Nanobody substitutions against a thioesterase domain-containing protein

An arginine projects from a strand of the target, a thioesterase domain-containing protein, and meets both side chains and backbone of a nanobody binder. Around it lies a surface made mostly of strands, where charged residues mix with leucines.

Target sequence: MQIRTHLSIQRKWVGQALEVETDHFARASLVTTDAMVVDERGLVHGGFSFGLADYAAMLAVNHPNVVLTSVRVNFVHPVKVGDILLALARVVEKKENKRKVQVEIRVADHAVLEGEFYCVILEKHVFDIVGSSEN

Starting nanobody sequence: QVQLVESGGGLVQPGGSLRLSCAASGFTFNNKSFYWVRQPPGKGLEWVSGIYGLQDLPIYADSVEGRFTIIRDNDKKMVYLQMTSLKTEDTAVYYCAKGIFFFSSLELDYEGQGTQVTVSS

This is the structural model for those sequences.
Amino acid sequence: MQIRTHLSIQRKWVGQALEVETDHFARASLVTTDAMVVDERGLVHGGFSFGLADYAAMLAVNHPNVVLTSVRVNFVHPVKVGDILLALARVVEKKENKRKVQVEIRVADHAVLEGEFYCVILEKHVFDIVGSSEN
Amino acid sequence: QVQLVESGGGLVQPGGSLRLSCAASGFTFNNKSFYWVRQPPGKGLEWVSGIYGLQDLPIYADSVEGRFTIIRDNDKKMVYLQMTSLKTEDTAVYYCAKGIFFFSSLELDYEGQGTQVTVSS
């Protein structure tokens, strides 16, 4: 397993890679903590489920110049502090430099997020393409 | 070719124990994720437990947590499911699997006939 993307990402916020097969699929997990809750009842903010899903999707492509372009997600079950989120991402469509990645996150035996992540593999870093004026 | 061969099933009384084994061959075993699914009589497949990634992260269905333990042995290329405090609702054919499993599509890769577990007094 050689990870080629998102090398500087903070694992405590988006999760840890468990299994990566380049341009095919990835698994990642996130243990939810008190820093992620929205209330005293322990409800976890949906952004952390989304962050894990996006990380898993980018790992499934595993290219240094992959960037996310659009997403369709459903949050299908609440997440409670202490839950272990397990993401599975699979590349389901490849067309030239574009990828569609199907993602599902579950806690134990129920889904909490389902989505489709659309991304593109650029020829160089996105800042080298849309970078600032040189003047 | 990928092969996963399950064994260790049998007839056991409620409260008893069994250990299922899964022998893997035909692929690079190390650092893969493995899981057990079961098919109760007259029902579809249910995910039971998985062991994921380099960290051997074990995850369990709510109905088996605290009673079942999933174990990987990389040297022997084996995955085990240690079952204790068995209940009649655990009666099923148990399959070892690897690869993709989405709850929405019930897609999975498995290569065995499964092993029957029957919990009955």
């Amino acid at each position: 397993m050689q990870i080629r993307t998102h090398l500087s990402i903070q694992r405590k916020w988006v999760g840890q890679a468990l299994e990566v097969e380049t341009d095919h699929f990835a698994r990642a997990s996130l243990v939810t903590t008190d820093a992620m809750v929205v209330d005293e009842r322990g409800l976890v903010h949906g952004g952390f489920s989304f962050g894990l899903a996006d990380y898993a999707a980018m790992l499934a492509v595993n290219h240094p110049n992959v960037v996310l372009t659009s997403v369709r997600v459903n949050f299908v079950h609440p997440v409670k502090v202490g839950d272990i989120l397990l993401a599975l991402a699979r590349v389901v469509e490849k067309k030239e430099n574009k990828r569609k990645v199907q993602v599902e996150i579950r806690v134990a035996d129920h889904a909490v997020l389902e989505g489709e992540f659309y991304c593109v593999i650029l020829e160089k870093h996105v800042f080298d393409i849309v970078g600032s004026s040189e003047n | 070719q990928v092969q996963l061969v399950e064994s260790g099933g049998g007839l056991v009384q409620p409260g008893g124990s069994l250990r299922l084994s899964c022998a893997a061959s035909g692929f690079t075993f190390n650092n893969k994720s493995f899981y057990w699914v079961r098919q109760p009589p007259g029902k579809g497949l249910e995910w039971v437990s998985g062991i994921y990634g380099l960290q051997d992260l074990p995850i369990y269905a709510d109905s088996v947590e605290g009673r079942f333990t999933i174990i990987r042995d990389n040297d022997k290329k084996m995955v085990y499911l240690q079952m204790t405090s068995l209940k009649t609702e655990d009666t099923a054919v148990y399959y070892c699997a690897k690869g993709i499993f989405f709850f929405s599509s019930l897609e999975l890769d498995y290569e065995g006939q499964g092993t029957q577990v029957t919990v009955s007094s």

That arginine is target R27. It lies against binder S33 and Y52 and forms a hydrogen bond with the backbone of binder G99. Nanobody residues are numbered sequentially, not by an antibody convention. All structures and binding changes here are computational predictions, not experimental observations. Each trial is compared with the parent sequence, meaning the best design up to that point.

1. What F103Q with E107Y does to predicted binding is reduce it greatly. In the parent sequence, binder F103 makes a backbone hydrogen bond to target E104 and rests against target R106, D109 and H110, while binder E107 has no lasting contact. The variant cannot be placed reliably on the target. Replacing a nonpolar ring with a polar amide is a plausible cause, but the two substitutions are not separated.

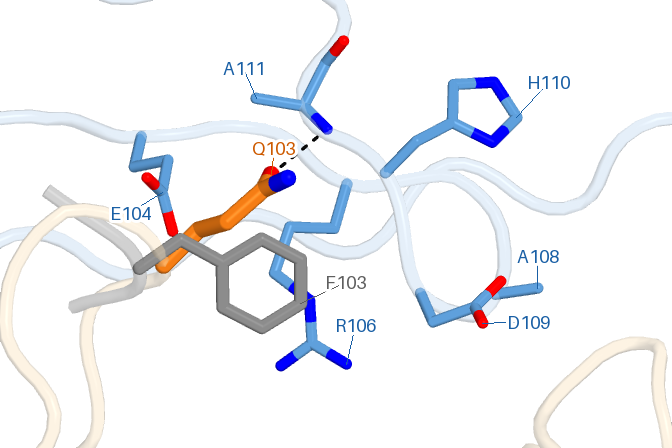
F103Q near target E104, R106, D109 and H110, with the old side chain gray, the new one orange and target residues blue. Each close-up shows one of several predicted models, with close polar atoms joined by dashes; the discussion ignores those that don't recur across predictions.

2. Of the parent sequence and the S33E variant, the better predicted binder is the parent, by far. Binder S33 hydrogen-bonds to target E19 and lies against target R27. The variant has no dependable modelled position, but glutamate probably brings both extra length and a repelling charge toward E19.

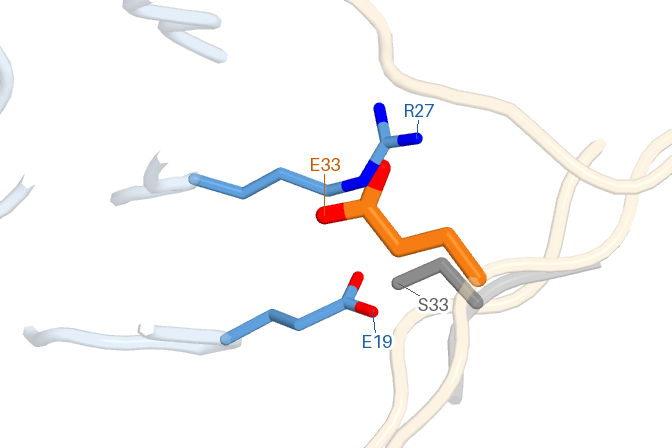
S33E beside target E19 and R27, with the variant laid onto the earlier design's pose.

3. The binder bearing S33A and I59V is predicted to underperform the parent sequence. Alanine keeps the contact with target R27 but cannot hydrogen-bond to target E19. Binder position 59 only grazes target L86 and A108 with either side chain. The missing hydroxyl is the likelier cause, though it is not isolated, and gains elsewhere, including a bond from binder Y35 to R27, do not compensate.

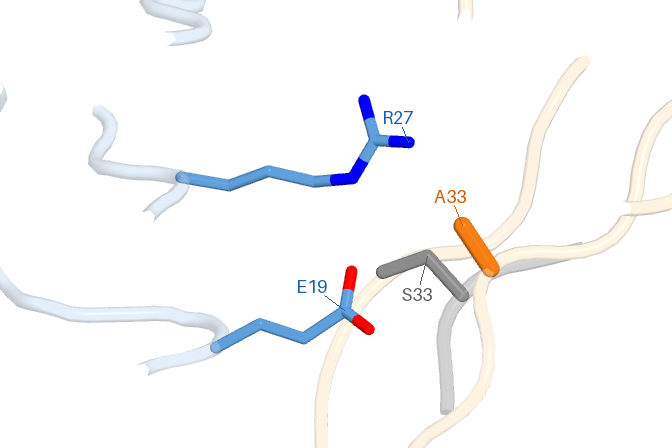
S33A beside target E19 and R27.

4. What F101I does to predicted binding is reduce it. Binder F101 brushes target L88, and isoleucine brushes both L88 and target R27. Binder Y35 and I100 even gain contacts, so the contacts do not explain the loss.

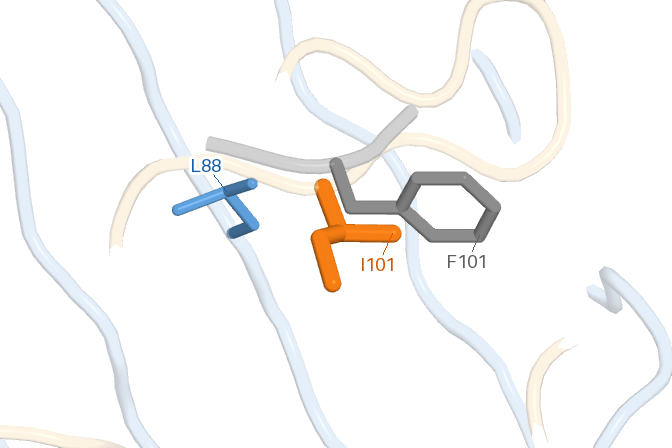
F101I near target L88.

5. Between the parent sequence and the variant with Q55L and G99Y, the prediction strongly favors the parent. Binder Q55 lightly touches target Q16, A17 and L18, and binder G99 bonds to target R27 through its backbone. No reliable complex emerges for the variant. A backbone this close to the target may leave no room for a tyrosine ring, although Q55L could also contribute.

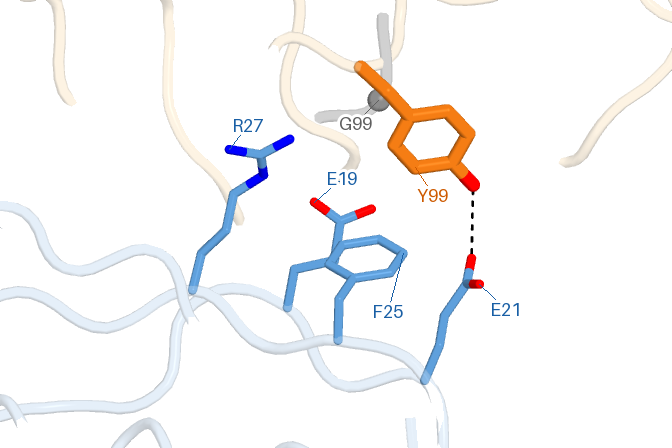
G99Y among target E19, E21, F25 and R27.

6. The binder bearing N31R and E107V is expected to underperform the parent sequence. Arginine could in principle pair with target E19, but it only skims that residue, as asparagine does. Binder position 107 has no persistent contact before or after. Binder Y35 and I100 add contacts, leaving the decline unexplained.

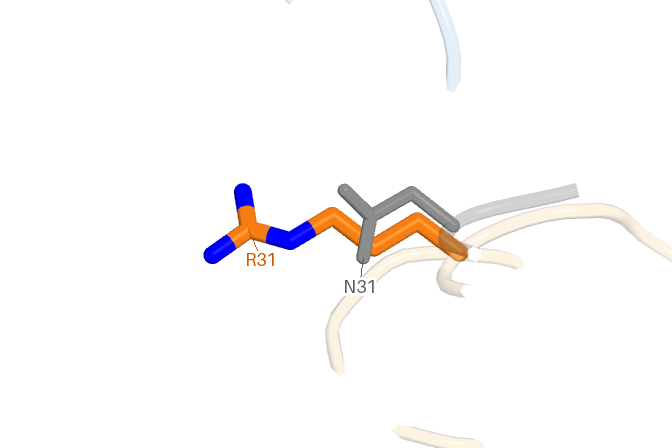
N31R, with no target residue close enough to be drawn.

7. What F103I does to predicted binding is improve it. Isoleucine keeps the backbone hydrogen bond to target E104 and the contacts with target R106 and D109, and it leans on E104 in place of target H110. Binder S104 also gains a hydrogen bond to target E114. An aliphatic side chain may fit the carbon stems of these charged residues better than a flat ring does. This variant becomes the parent sequence.

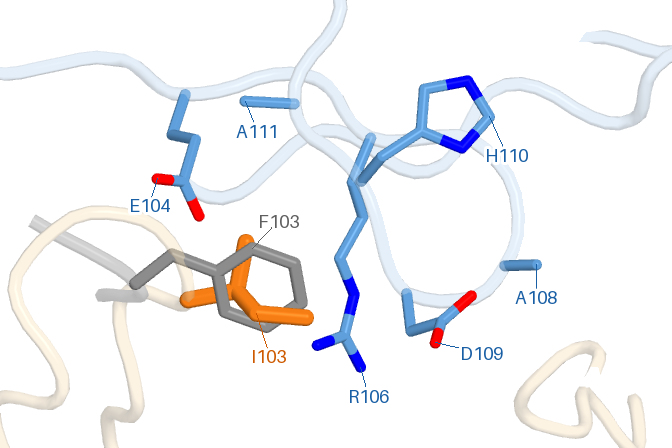
F103I near target E104, R106, D109 and H110.

8. Of the new parent sequence and its S104F variant, the parent is by far the better predicted binder. Binder S104 hydrogen-bonds to target E104 and E114, whereas the variant cannot be positioned with confidence. Phenylalanine removes the hydroxyl and would put a bulky nonpolar ring beside carboxylates, which probably accounts for the loss.

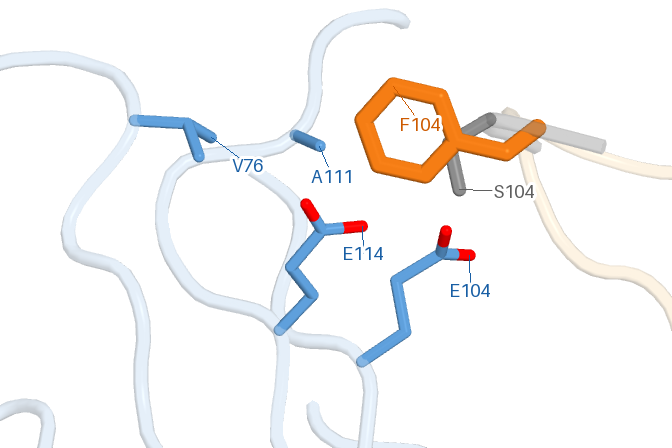
S104F near target V76, E104, A111 and E114.

9. The binder bearing I103R is predicted to fall far below the parent sequence. The backbone bond to target E104 survives, but isoleucine's close fit against target E104, R106 and D109 disappears. Binder W47 and Y52 also lose interactions with R106, and binder F102 leaves target R90. Despite the acidic residues nearby, arginine seems poorly suited here, perhaps because R106 repels it.

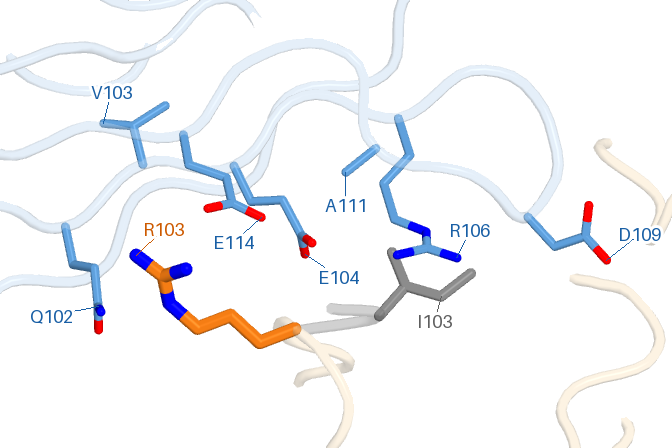
I103R near target E104, R106, D109 and E114.

10. What I103H with E107F does to predicted binding is reduce it sharply. Histidine keeps the backbone bond to target E104, contacts target R106 and H110, and bonds to the backbone of target D109, but no longer nestles against E104 or D109. E107F removes a salt bridge that binder E107 makes with target R90 in this parent sequence, and binder S104 loses its bond to target E114. Either substitution could be responsible.

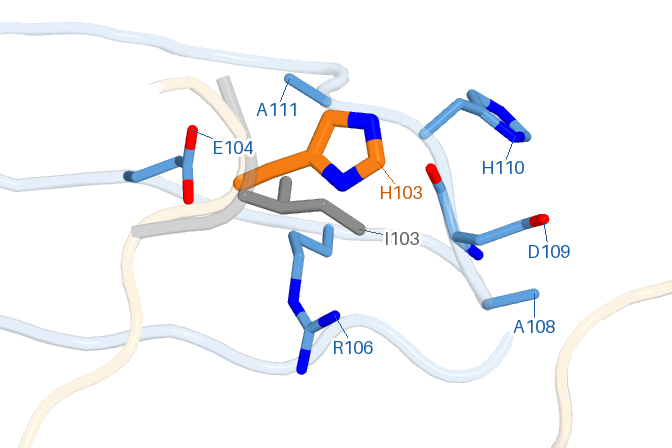
I103H near target E104, R106, D109 and H110.

11. Of the parent sequence and the S33F variant, the parent is computed to bind much better. Phenylalanine cannot supply serine's hydrogen bond to target E19 and probably crowds target R27, though the variant yields no trustworthy structure. Together with the glutamate and alanine results, this suggests that binder position 33 needs a side chain both small and able to hydrogen-bond.

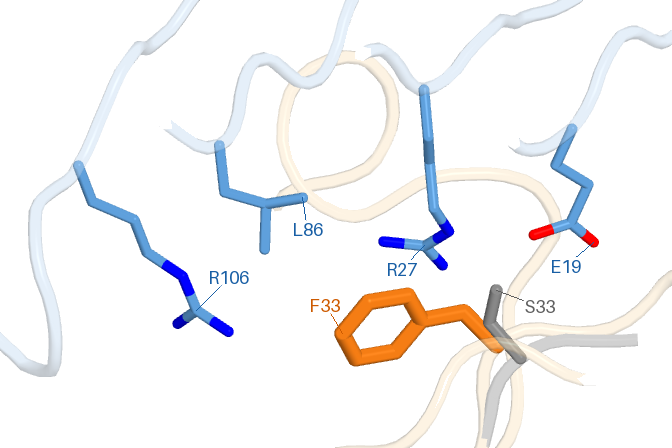
S33F near target E19, R27, L86 and R106, with the variant laid onto the earlier design's pose.

12. The binder bearing Y52E and I59L is predicted to underperform the parent sequence by a wide margin. Binder Y52 lies against target R27 and L86 and hydrogen-bonds to target R106, while binder I59 also meets L86. The variant's placement is uncertain. Glutamate might attract the arginines, but it probably cannot replace a ring that also covers a leucine. The share due to I59L is unknown.

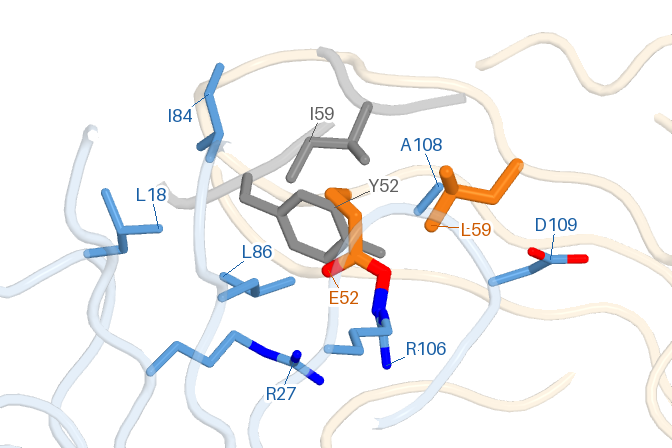
Y52E and I59L near target R27, I84, L86 and R106.

13. What N31G with F102W does to predicted binding is improve it. Tryptophan meets the same target residues as phenylalanine, namely L88, R90, Q102 and E104, and its larger ring may cover them more fully. Glycine stays at the fringe, by target L18 and E19. Binder I100 gains contact with L88, while binder E107 loses its salt bridge to R90, which therefore appears dispensable. Neither substitution can be credited alone, and both enter the parent sequence.

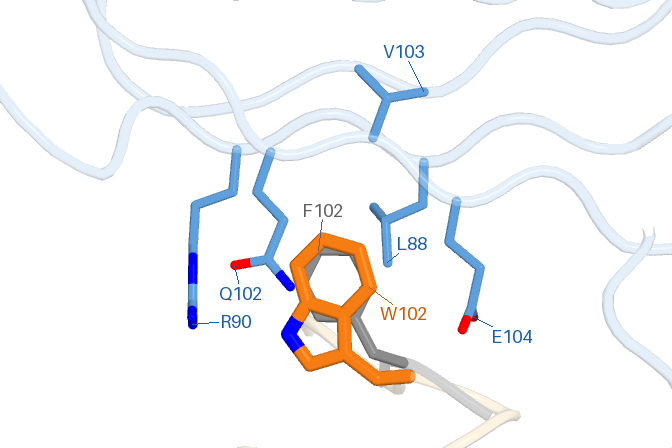
F102W near target L88, R90, Q102, V103 and E104.

14. Between this parent sequence and the variant with G31Y and G53L, the far better predicted binder is the parent. Both binder glycines make glancing contact with target L18, and G31 also with target E19. The variant finds no well-defined position on the target. Large side chains may crowd this edge or disturb a loop shape that glycine permits, and either position could be the cause.

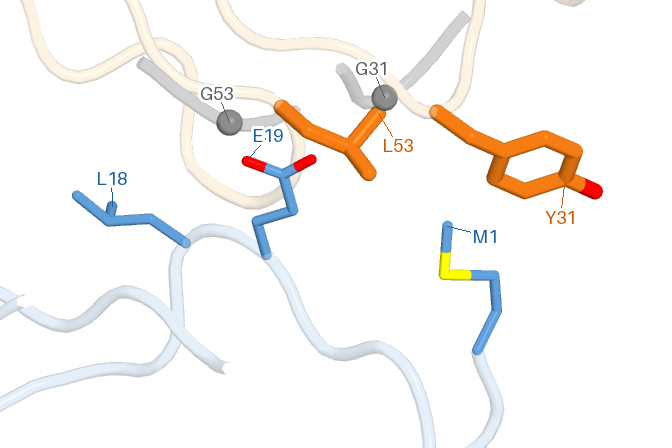
G53L and G31Y near target M1, L18 and E19.

15. The binder bearing F101L and I103L is predicted to outperform the parent sequence. Binder L103 retains the backbone bond to target E104 and the contacts with target E104, R106 and D109, and reaches target H110 instead of A111. Binder L101 remains in light contact with target L88 and E104. Binder D62 gains a backbone bond to D109 and binder W102 reaches target V103, while binder S104 loses its bonds to E104. The loop may settle into a better fit, but the substitutions' separate effects are unknown. Both are kept.

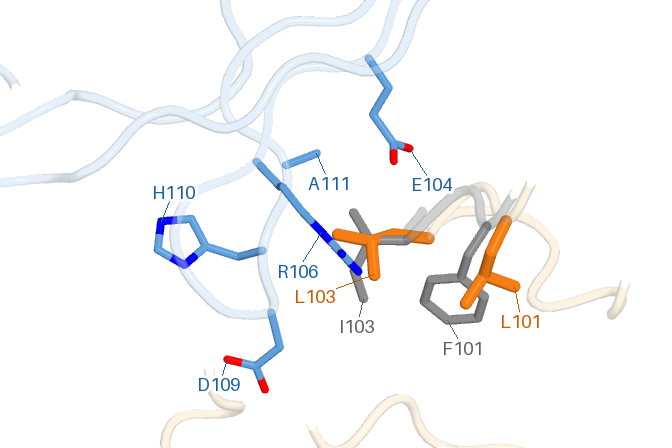
I103L and F101L near target E104, R106, D109, H110 and A111.

The best design overall is the trial 15 variant, which differs from the start by N31G, F101L, F102W and F103L. It is predicted to bind far better than the starting nanobody, and its interface is modelled with confidence.

Final sequence: QVQLVESGGGLVQPGGSLRLSCAASGFTFNGKSFYWVRQPPGKGLEWVSGIYGLQDLPIYADSVEGRFTIIRDNDKKMVYLQMTSLKTEDTAVYYCAKGILWLSSLELDYEGQGTQVTVSS

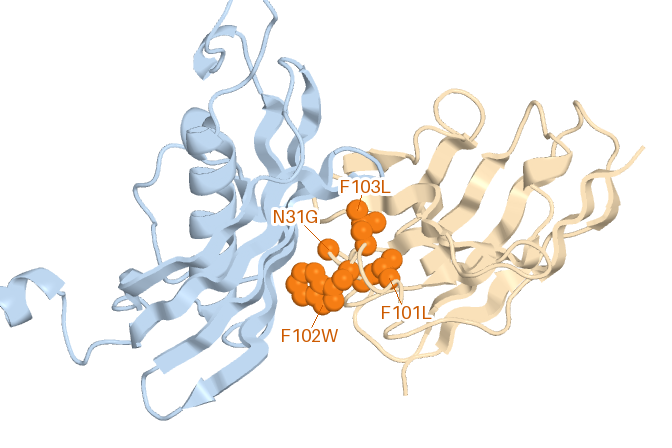
The whole final complex, with the target pale blue, the binder pale orange and side chains that differ from the start as orange spheres.

The predictions favor a binder that lays nonpolar side chains along the target's strands, including the stems of its charged residues. Binder I100 covers target F25 and R90, and a large aromatic residue at binder position 102 spans target L88, R90 and Q102 to E104. Binder position 103 does best with leucine or isoleucine against target R106 and D109, its backbone bonded to target E104. Binder W47 and A61 also meet the target loop around D109.

Near target R27, the predictions favor a small hydroxyl at binder position 33 to bond with target E19, and serine is also preferred over phenylalanine at binder position 104. They support keeping binder Y52, G53 and G99, though that evidence comes from paired substitutions. They disfavor bulk or negative charge at binder position 33, arginine and probably other polar residues at 103, and large side chains in place of the interface glycines.